# Fitting a helical minibinder to an LppX_LprAFG lipoprotein

The chemical problem at this site is its mixed surface: leucines and aromatic rings lie close to charged side chains and polar loops. A binder has to cover the greasy parts while leaving the polar groups with partners or access to water. The target is an LppX_LprAFG lipoprotein from a Geodermatophilaceae bacterium, and the binder has 90 residues. All structures and binding effects described here are computed, not measured.

Target sequence: MRVPRSRLLPLLLAAGLLVTGCGGDDPNADRSPGDEITADEAQVLADVLHRNVEKGGADVTVTAQYAEEALLTMTGSIDFTTKTGTLDTTTVFETGQPEEVRTIYFSSDRLVIGNVPGLTDALSAAGREGVQYLRSDLNQQGRLVDNIVGMLIRLTADEADDPDNLLAAGYTWEGAGRIDSVLTNTFSHGAAAISIGVEDDLLYQFTAPPPDNTFPVQITLGNHSPHEIAFPPEEQIADAAAYPEIAAQFGF

Starting binder sequence: MKKKFKDMSFEEFMELLEKEYEKEFKEFEKKFKSMSPEERKKEQKEALQRLFKFANEYADANGSLETLLSLPVEMPELYKEFTKRAKKLE

In silico complex, binder last:
Amino acid sequence: MRVPRSRLLPLLLAAGLLVTGCGGDDPNADRSPGDEITADEAQVLADVLHRNVEKGGADVTVTAQYAEEALLTMTGSIDFTTKTGTLDTTTVFETGQPEEVRTIYFSSDRLVIGNVPGLTDALSAAGREGVQYLRSDLNQQGRLVDNIVGMLIRLTADEADDPDNLLAAGYTWEGAGRIDSVLTNTFSHGAAAISIGVEDDLLYQFTAPPPDNTFPVQITLGNHSPHEIAFPPEEQIADAAAYPEIAAQFGF
Amino acid sequence: MKKKFKDMSFEEFMELLEKEYEKEFKEFEKKFKSMSPEERKKEQKEALQRLFKFANEYADANGSLETLLSLPVEMPELYKEFTKRAKKLE
Repeated sequence: MRVPRSRLLPLLLAAGLLVTGCGGDDPNADRSPGDEITADEAQVLADVLHRNVEKGGADVTVTAQYAEEALLTMTGSIDFTTKTGTLDTTTVFETGQPEEVRTIYFSSDRLVIGNVPGLTDALSAAGREGVQYLRSDLNQQGRLVDNIVGMLIRLTADEADDPDNLLAAGYTWEGAGRIDSVLTNTFSHGAAAISIGVEDDLLYQFTAPPPDNTFPVQITLGNHSPHEIAFPPEEQIADAAAYPEIAAQFGF
Repeated sequence: MKKKFKDMSFEEFMELLEKEYEKEFKEFEKKFKSMSPEERKKEQKEALQRLFKFANEYADANGSLETLLSLPVEMPELYKEFTKRAKKLE
């Protein structure tokens, strides 16, 4: 060990030392999963949902393995400033039934759903040529998709939380990891967990069960930046309430 | 909901939610003996769905990390308590 000049030891690599110096700089060296959050971490957490608004939007991936051996996958984007987004969804069933696919556009109070096999033909047969989507109210206590949209639109806040409340609430640090190559810390409260980027303090993952279920829904965010959400033209959309038999046939 | 949800702290909301929970359970209890087992299951599900809707309306009006992380803990506990109390009526 070179006393004075070794001080420029970036070195930990050059000589397998790295053996060492880094350990002293690791902010988590003395931590175990389940440890209380720090005051600095409470401040990061307090700002995280507002930071989503400041970034404008994100890419979204959702996965949920739920009852009846089904896997739901969604990909798309969200605009946190308007609480709007779009998702392409696929449900794969281990029971062997055909995959279900849909394209969803959402706002805080509406779903617009299309790309459903047979829907356009049924609407055309009912006299609505060129209509490709049905619009319904968002019912967060209904379908799993509606529950998940509700979870997505809550990943935003107009103001920061109070960090003192977060310190008092018993949130815990669960460890460092990587999500899509981003170094993160994961924090939890009960069955809910969030993963925050170490370098940018952004939200990369939120995991929680839906309100009346025990399976986790996992939401992953990336590419935090403004996202433009273009809904289909109104002439391509019909209200599901105006076509109750078609709505019922396709699960609306 | 005389006080608007957006002006209500999470602690204030949890007090209100507890009142709504007790109201729902009392209505369930009044009808318990007149219901079949299948009707009891349906009524419990509907009562809990009304409580979930109530909590979701608060969460939508009051965006915060406290709300986002706490409701997934609190709502399943209400479900468990309702179920436990309902079994004691049998």

The binder presents its second helix, its third helix and the loop between them. Every swap is in the binder, and each variant is compared with the parent sequence, the best design up to that point.

## The two helices and their connecting loop

Swapping K to L at position 53, A to V at 59, S to L at 70 and P to R at 72 is likely a large setback for predicted binding. In the parent, binder K53, A59 and P72 rest against the target's Q141, R154 and A208, respectively. The variant has no reliable docking arrangement, so I cannot tell which swap matters.

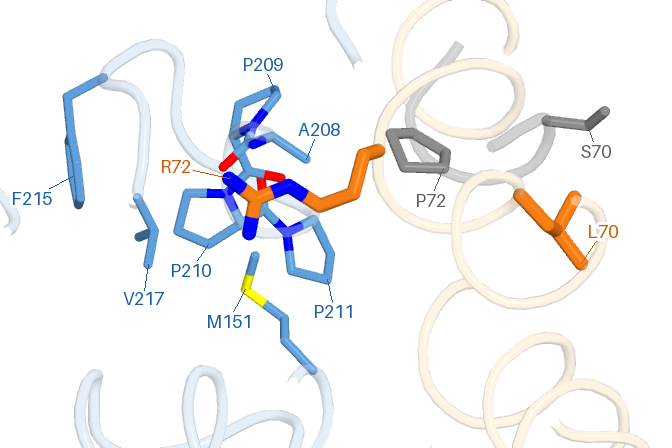
P to R at 72 and S to L at 70, laid onto the parent's pose near target M151, A208 and P211, with old side chains gray, new ones orange and target residues blue. In every panel, a dashed line is a polar contact in that particular model; the discussion ignores those that don't recur across predictions.

With K to W at position 53, G to L at 63, E to K at 66 and P to W at 72, modelled engagement with the target likely fades sharply. Again the binder finds no convincing position. Tryptophan, like arginine, may be too large for the spot where proline meets target A208, though neither is tested alone.

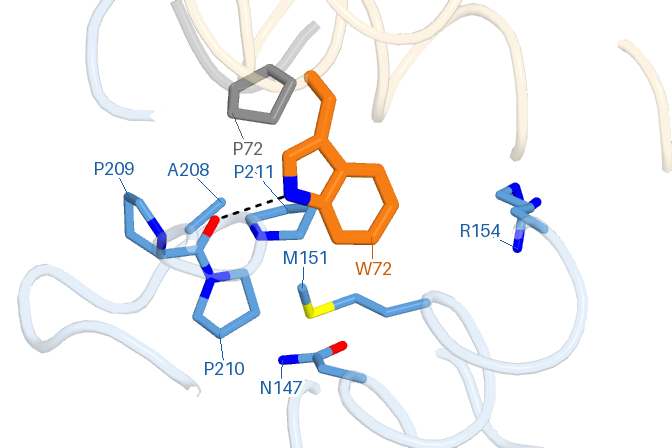
P to W at 72, with target M151, R154, A208 and P211.

After D to E at position 60 and G to L at 63, the computed interface is plausibly less stable. Binder D60, in the second helix, forms a salt bridge with target R154 and a hydrogen bond with target Q140; glutamate makes neither. The loop's new leucine lies against target K83, R154, T156 and A157, but binder K53 and N56 lose packing on the target's glutamines. Keeping the charge is apparently not enough to preserve this polar network.

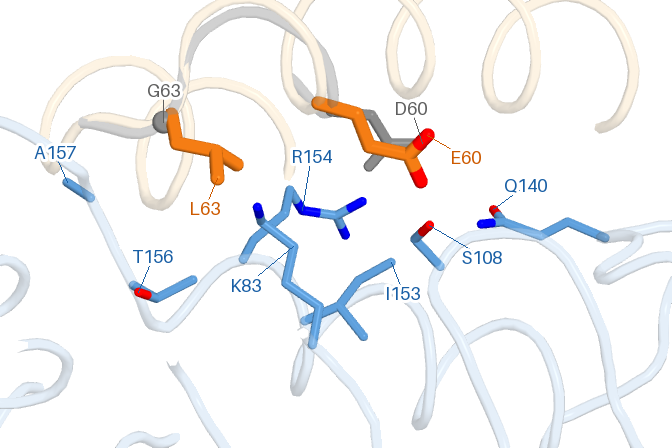
G to L at 63 and D to E at 60, with target K83, Q140, R154, T156 and A157.

Changing Q to N at position 49, E to L at 66, L to F at 69 and S to E at 70 is predicted to compromise affinity severely. In the third helix, F69 spreads farther over the target's strands and E70 hydrogen-bonds to target H189, while position 66 loses its backbone hydrogen bond to target D161. The binder shifts, and its second helix gives up packing on target Q140, Q141 and R154. Gains on one helix seem to come at the other's expense.

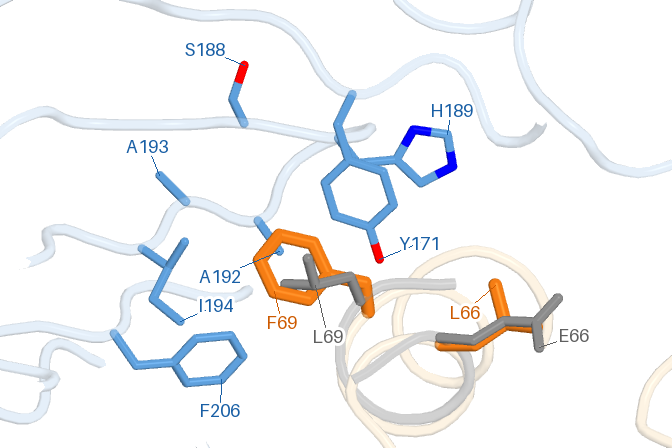
L to F at 69 and E to L at 66, with target Y171, H189, I194 and F206.

Following E to Y at position 66 and L to K at 68, the binder is expected to bind far less tightly. The parent's L68 nestles among target L49, L155, F206 and R154. No dependable pose emerges for the variant, but I suspect that lysine suits this oily patch poorly, especially beside an arginine.

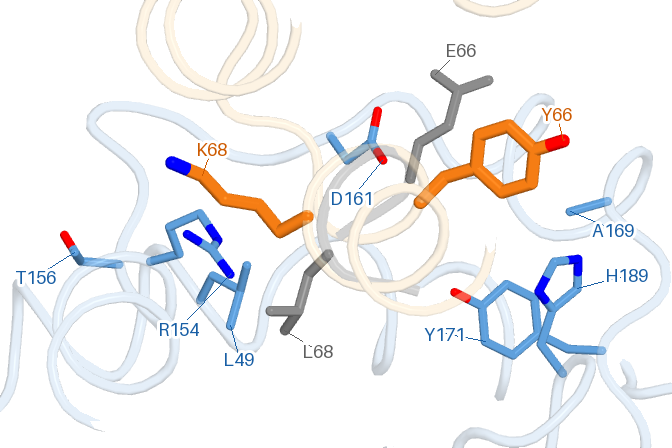
L to K at 68 and E to Y at 66, with target L49, R154, D161 and Y171.

Should the binder carry K to L at position 53 and S to I at 64, its predicted affinity will fall steeply. Binder S64, in the loop, only grazes target L49, A157 and D161, and the variant has no settled placement. The contacts do not explain so large a loss.

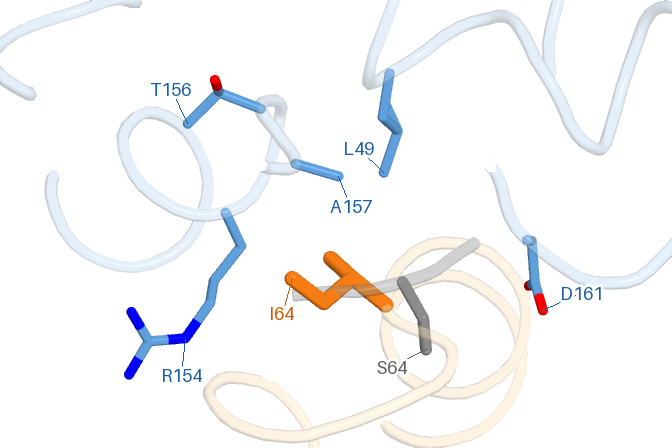
S to I at 64, with target L49, A157 and D161.

## The strand surface and the flanking loops

The pairing of K to F at position 53 with L to M at 69 is likely a wash for predicted binding. Phenylalanine keeps lysine's packing against target Q141, so lysine is not indispensable here. Flexible methionine retains leucine's contacts and extends to target H189 and A193. Meanwhile, binder N56 loses packing on target Q140 and R154, and binder L65 loses target I194, which may offset the gain.

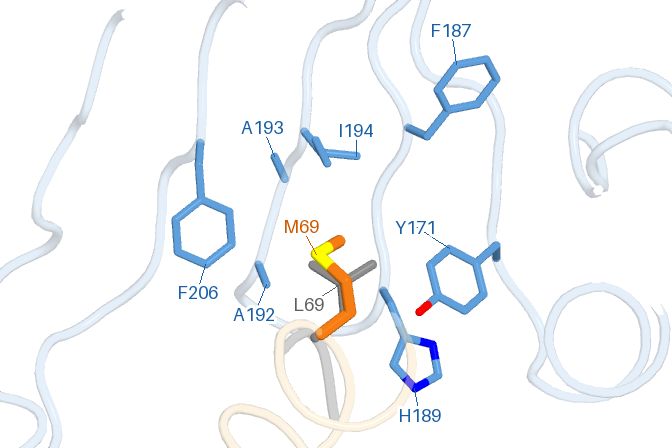
L to M at 69, with target Y171, H189, A193, I194 and F206.

For the variant with A to P at position 59 and G to Y at 63, computed engagement likely fades drastically. Binder A59 normally lies against target R154, but this variant cannot be placed with confidence. Proline lacks the backbone NH that a helix uses for hydrogen bonding, and tyrosine may strain a loop built around glycine.

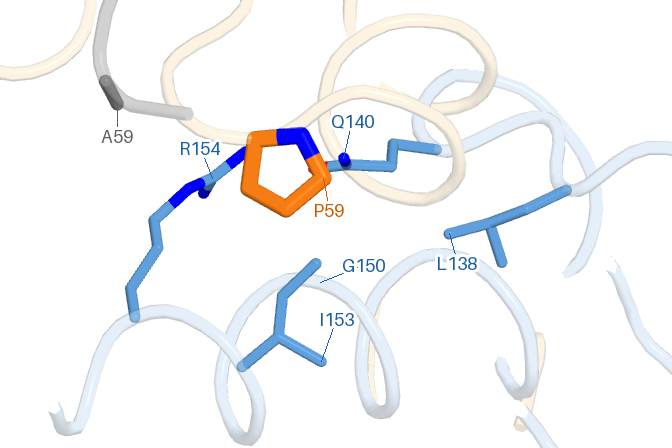
A to P at 59, laid onto the parent's pose beside target Q140, I153 and R154.

The modelled interface after F to Y at position 52 and L to M at 69 is plausibly more stable. Phenylalanine, in the second helix, packs against target Q141, P211 and D212. Tyrosine keeps only the P211 packing but adds a hydrogen bond to that residue's backbone, while methionine again broadens contact with the strands. Binder E66 also comes close to the like-charged target D161. The different outcome from the earlier methionine variant points toward tyrosine, though that variant also changes position 53. This becomes the parent sequence.

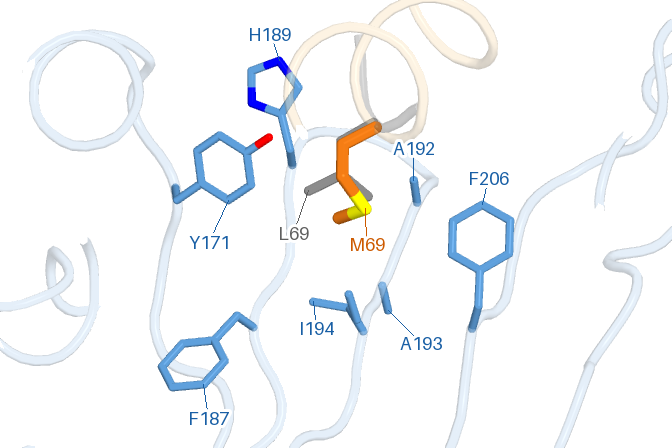
L to M at 69, with target Y171, H189, A192, I194 and F206.

Swapping Y to W at position 52 and G to S at 63 is predicted to boost affinity. Tryptophan gives up tyrosine's hydrogen bond but still packs on target P211, and aromatic faces generally suit proline rings. Serine settles against target A157, which glycine only brushes. Binder N56 gains a hydrogen bond to target Q141 and a backbone hydrogen bond with target R154. I cannot divide the credit, and both swaps carry forward.

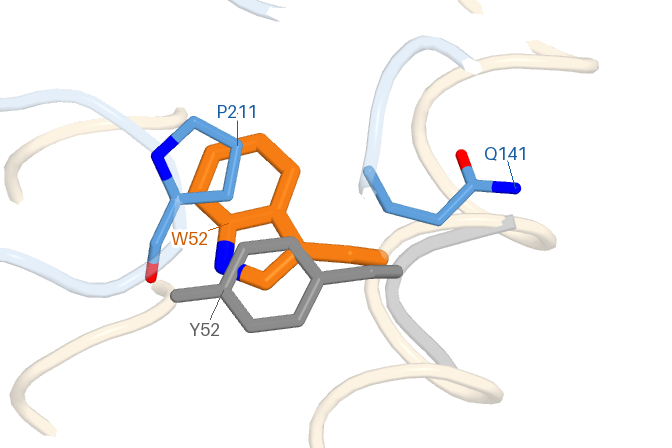
Y to W at 52, with target Q141 and P211.

Following D to A at position 60 and S to D at 63, the binder is expected to bind less tightly. The new D63 forms a salt bridge with target K83, but alanine cannot maintain the bonds from position 60 to target R154 and Q140. Binder N56 trades its recently gained hydrogen bonds for one to Q140. As with glutamate earlier, new loop contacts apparently fail to make up for losing D60.

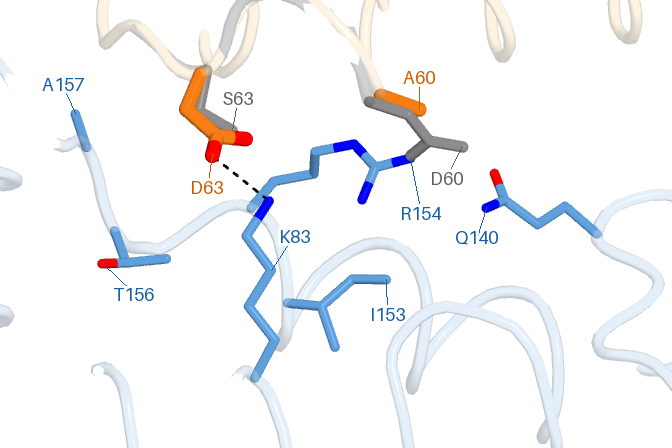
S to D at 63 and D to A at 60, with target K83, Q140, R154 and A157.

## The third helix and the leucine patch

Should the binder carry A to L at position 59, L to F at 65, L to Q at 68 and P to L at 76, its predicted affinity will drop sharply. F65 reaches more of the target, including V48 and Y171, and L76 meets target P209 and T214. However, Q68 lets go of target L155 and F206, and binder N56 loses bonds to target Q141 and R154. Putting a polar amide in that hydrophobic patch is a plausible cost.

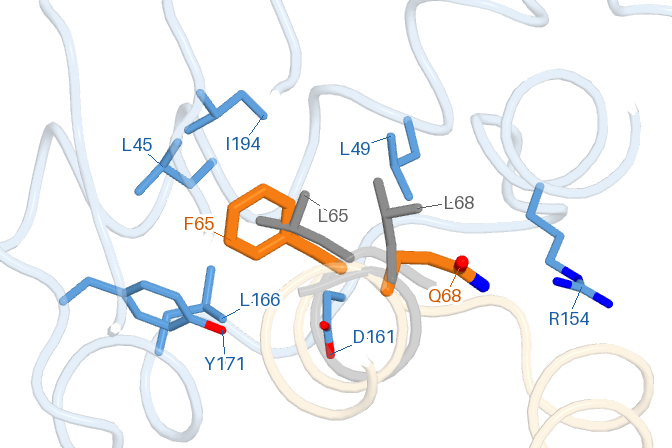
L to F at 65 and L to Q at 68, with target L45, L49, R154, L166 and Y171.

Changing L to I at position 65, M to L at 69, M to K at 75 and P to A at 76 is likely an improvement in predicted binding. Isoleucine keeps leucine's packing on target L45, L49 and L166 and its backbone hydrogen bond to D161, and adds packing on D161 and Y171. A76 sits against target P209 and N213, while K75 only skims target P211. The restored L69 covers less than methionine, but binder S70 now hydrogen-bonds to target Y171. Binder E66 loses both its backbone bond and its charge repulsion with D161. Removing proline may also steady the helix, although no swap is isolated. All four enter the parent sequence.

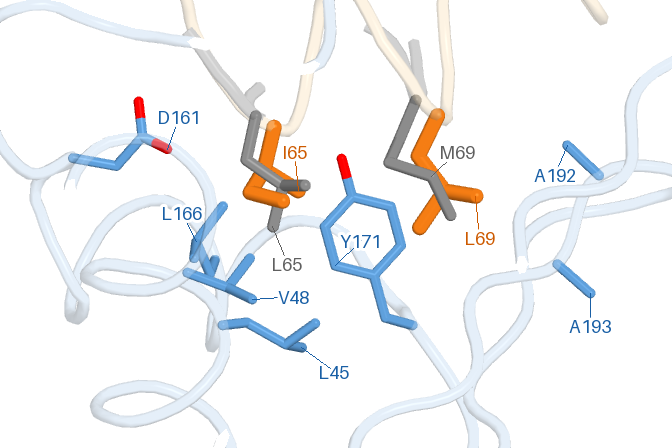
L to I at 65 and M to L at 69, with target L45, D161, L166, Y171 and A192.

With Q to R at position 49, A to R at 59, L to W at 68 and A to F at 76, modelled engagement likely fades greatly. No trustworthy pose remains. Every replacement is larger, so crowding is a reasonable guess, and R59 would put a positive charge where alanine touches target R154.

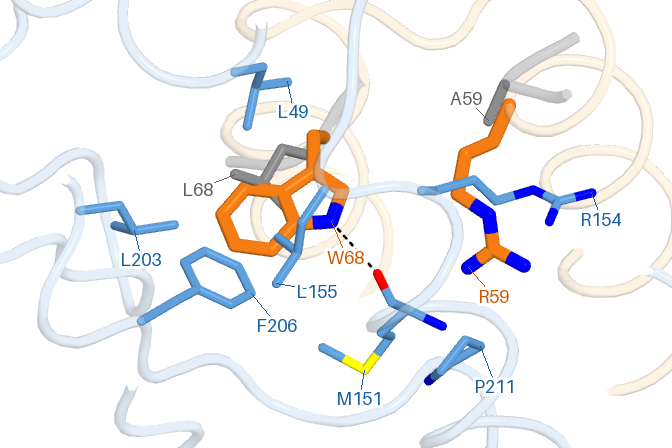
L to W at 68 and A to R at 59, with target L49, R154, L155 and F206.

After K to N at position 53 and I to R at 65, the computed interface is plausibly much less stable, and the binder's placement is uncertain. Arginine might seem a partner for target D161, but it replaces a side chain seated among target L45, L49 and L166. Burying a charge there is probably costly, though losing lysine's packing on target Q141 could contribute.

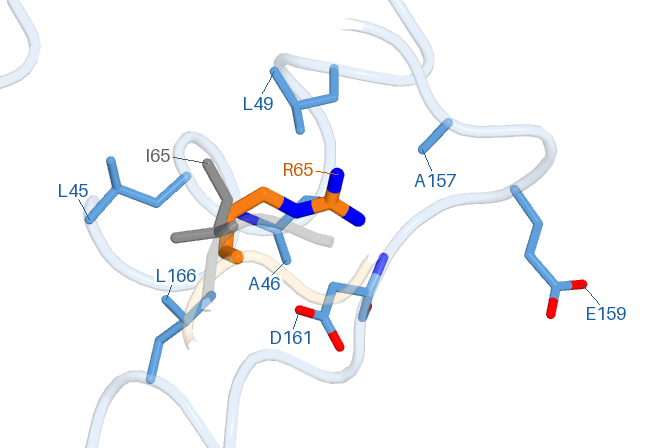
I to R at 65, with target L45, L49, D161 and L166.

## What this target wants

The best design comes from the thirteenth variant. It differs from the start by W52, S63, I65, K75 and A76, and it has a confidently modelled interface and far better predicted binding.

Final binder sequence: MKKKFKDMSFEEFMELLEKEYEKEFKEFEKKFKSMSPEERKKEQKEALQRLWKFANEYADANSSIETLLSLPVEKAELYKEFTKRAKKLE

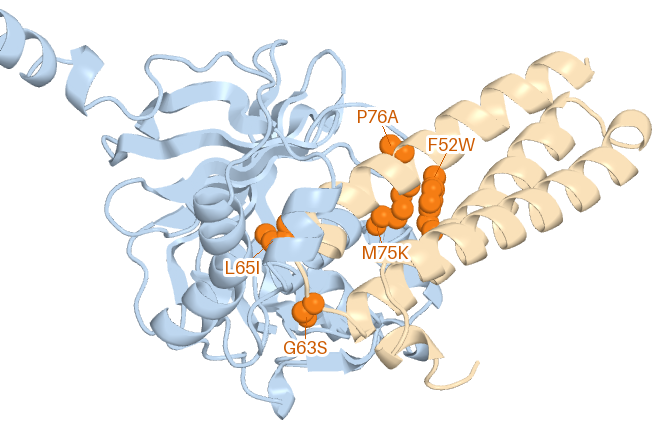
The final complex, with the target pale blue, the binder pale orange and side chains that differ from the start as orange spheres.

The predictions favor medium-sized hydrophobic side chains along the binder's third helix: isoleucine at 65 against target L45, L49 and L166, leucine at 68 against L49, L155 and F206, and leucine or methionine at 69 against Y171 and A192. On the second helix, they favor a large aromatic at 52 against target P211, with N56 and D60 bonding to the target's Q140, Q141 and R154. Small residues suit binder positions 59, 63, 72 and 76.

They disfavor charge at 65, polar or oversized side chains at 68, bulk at those small positions, and replacing D60. These preferences are inferred from combined swaps, but a pattern recurs: extra contacts in one place tend not to help when the second helix loses its hold around target R154 and the neighboring glutamines.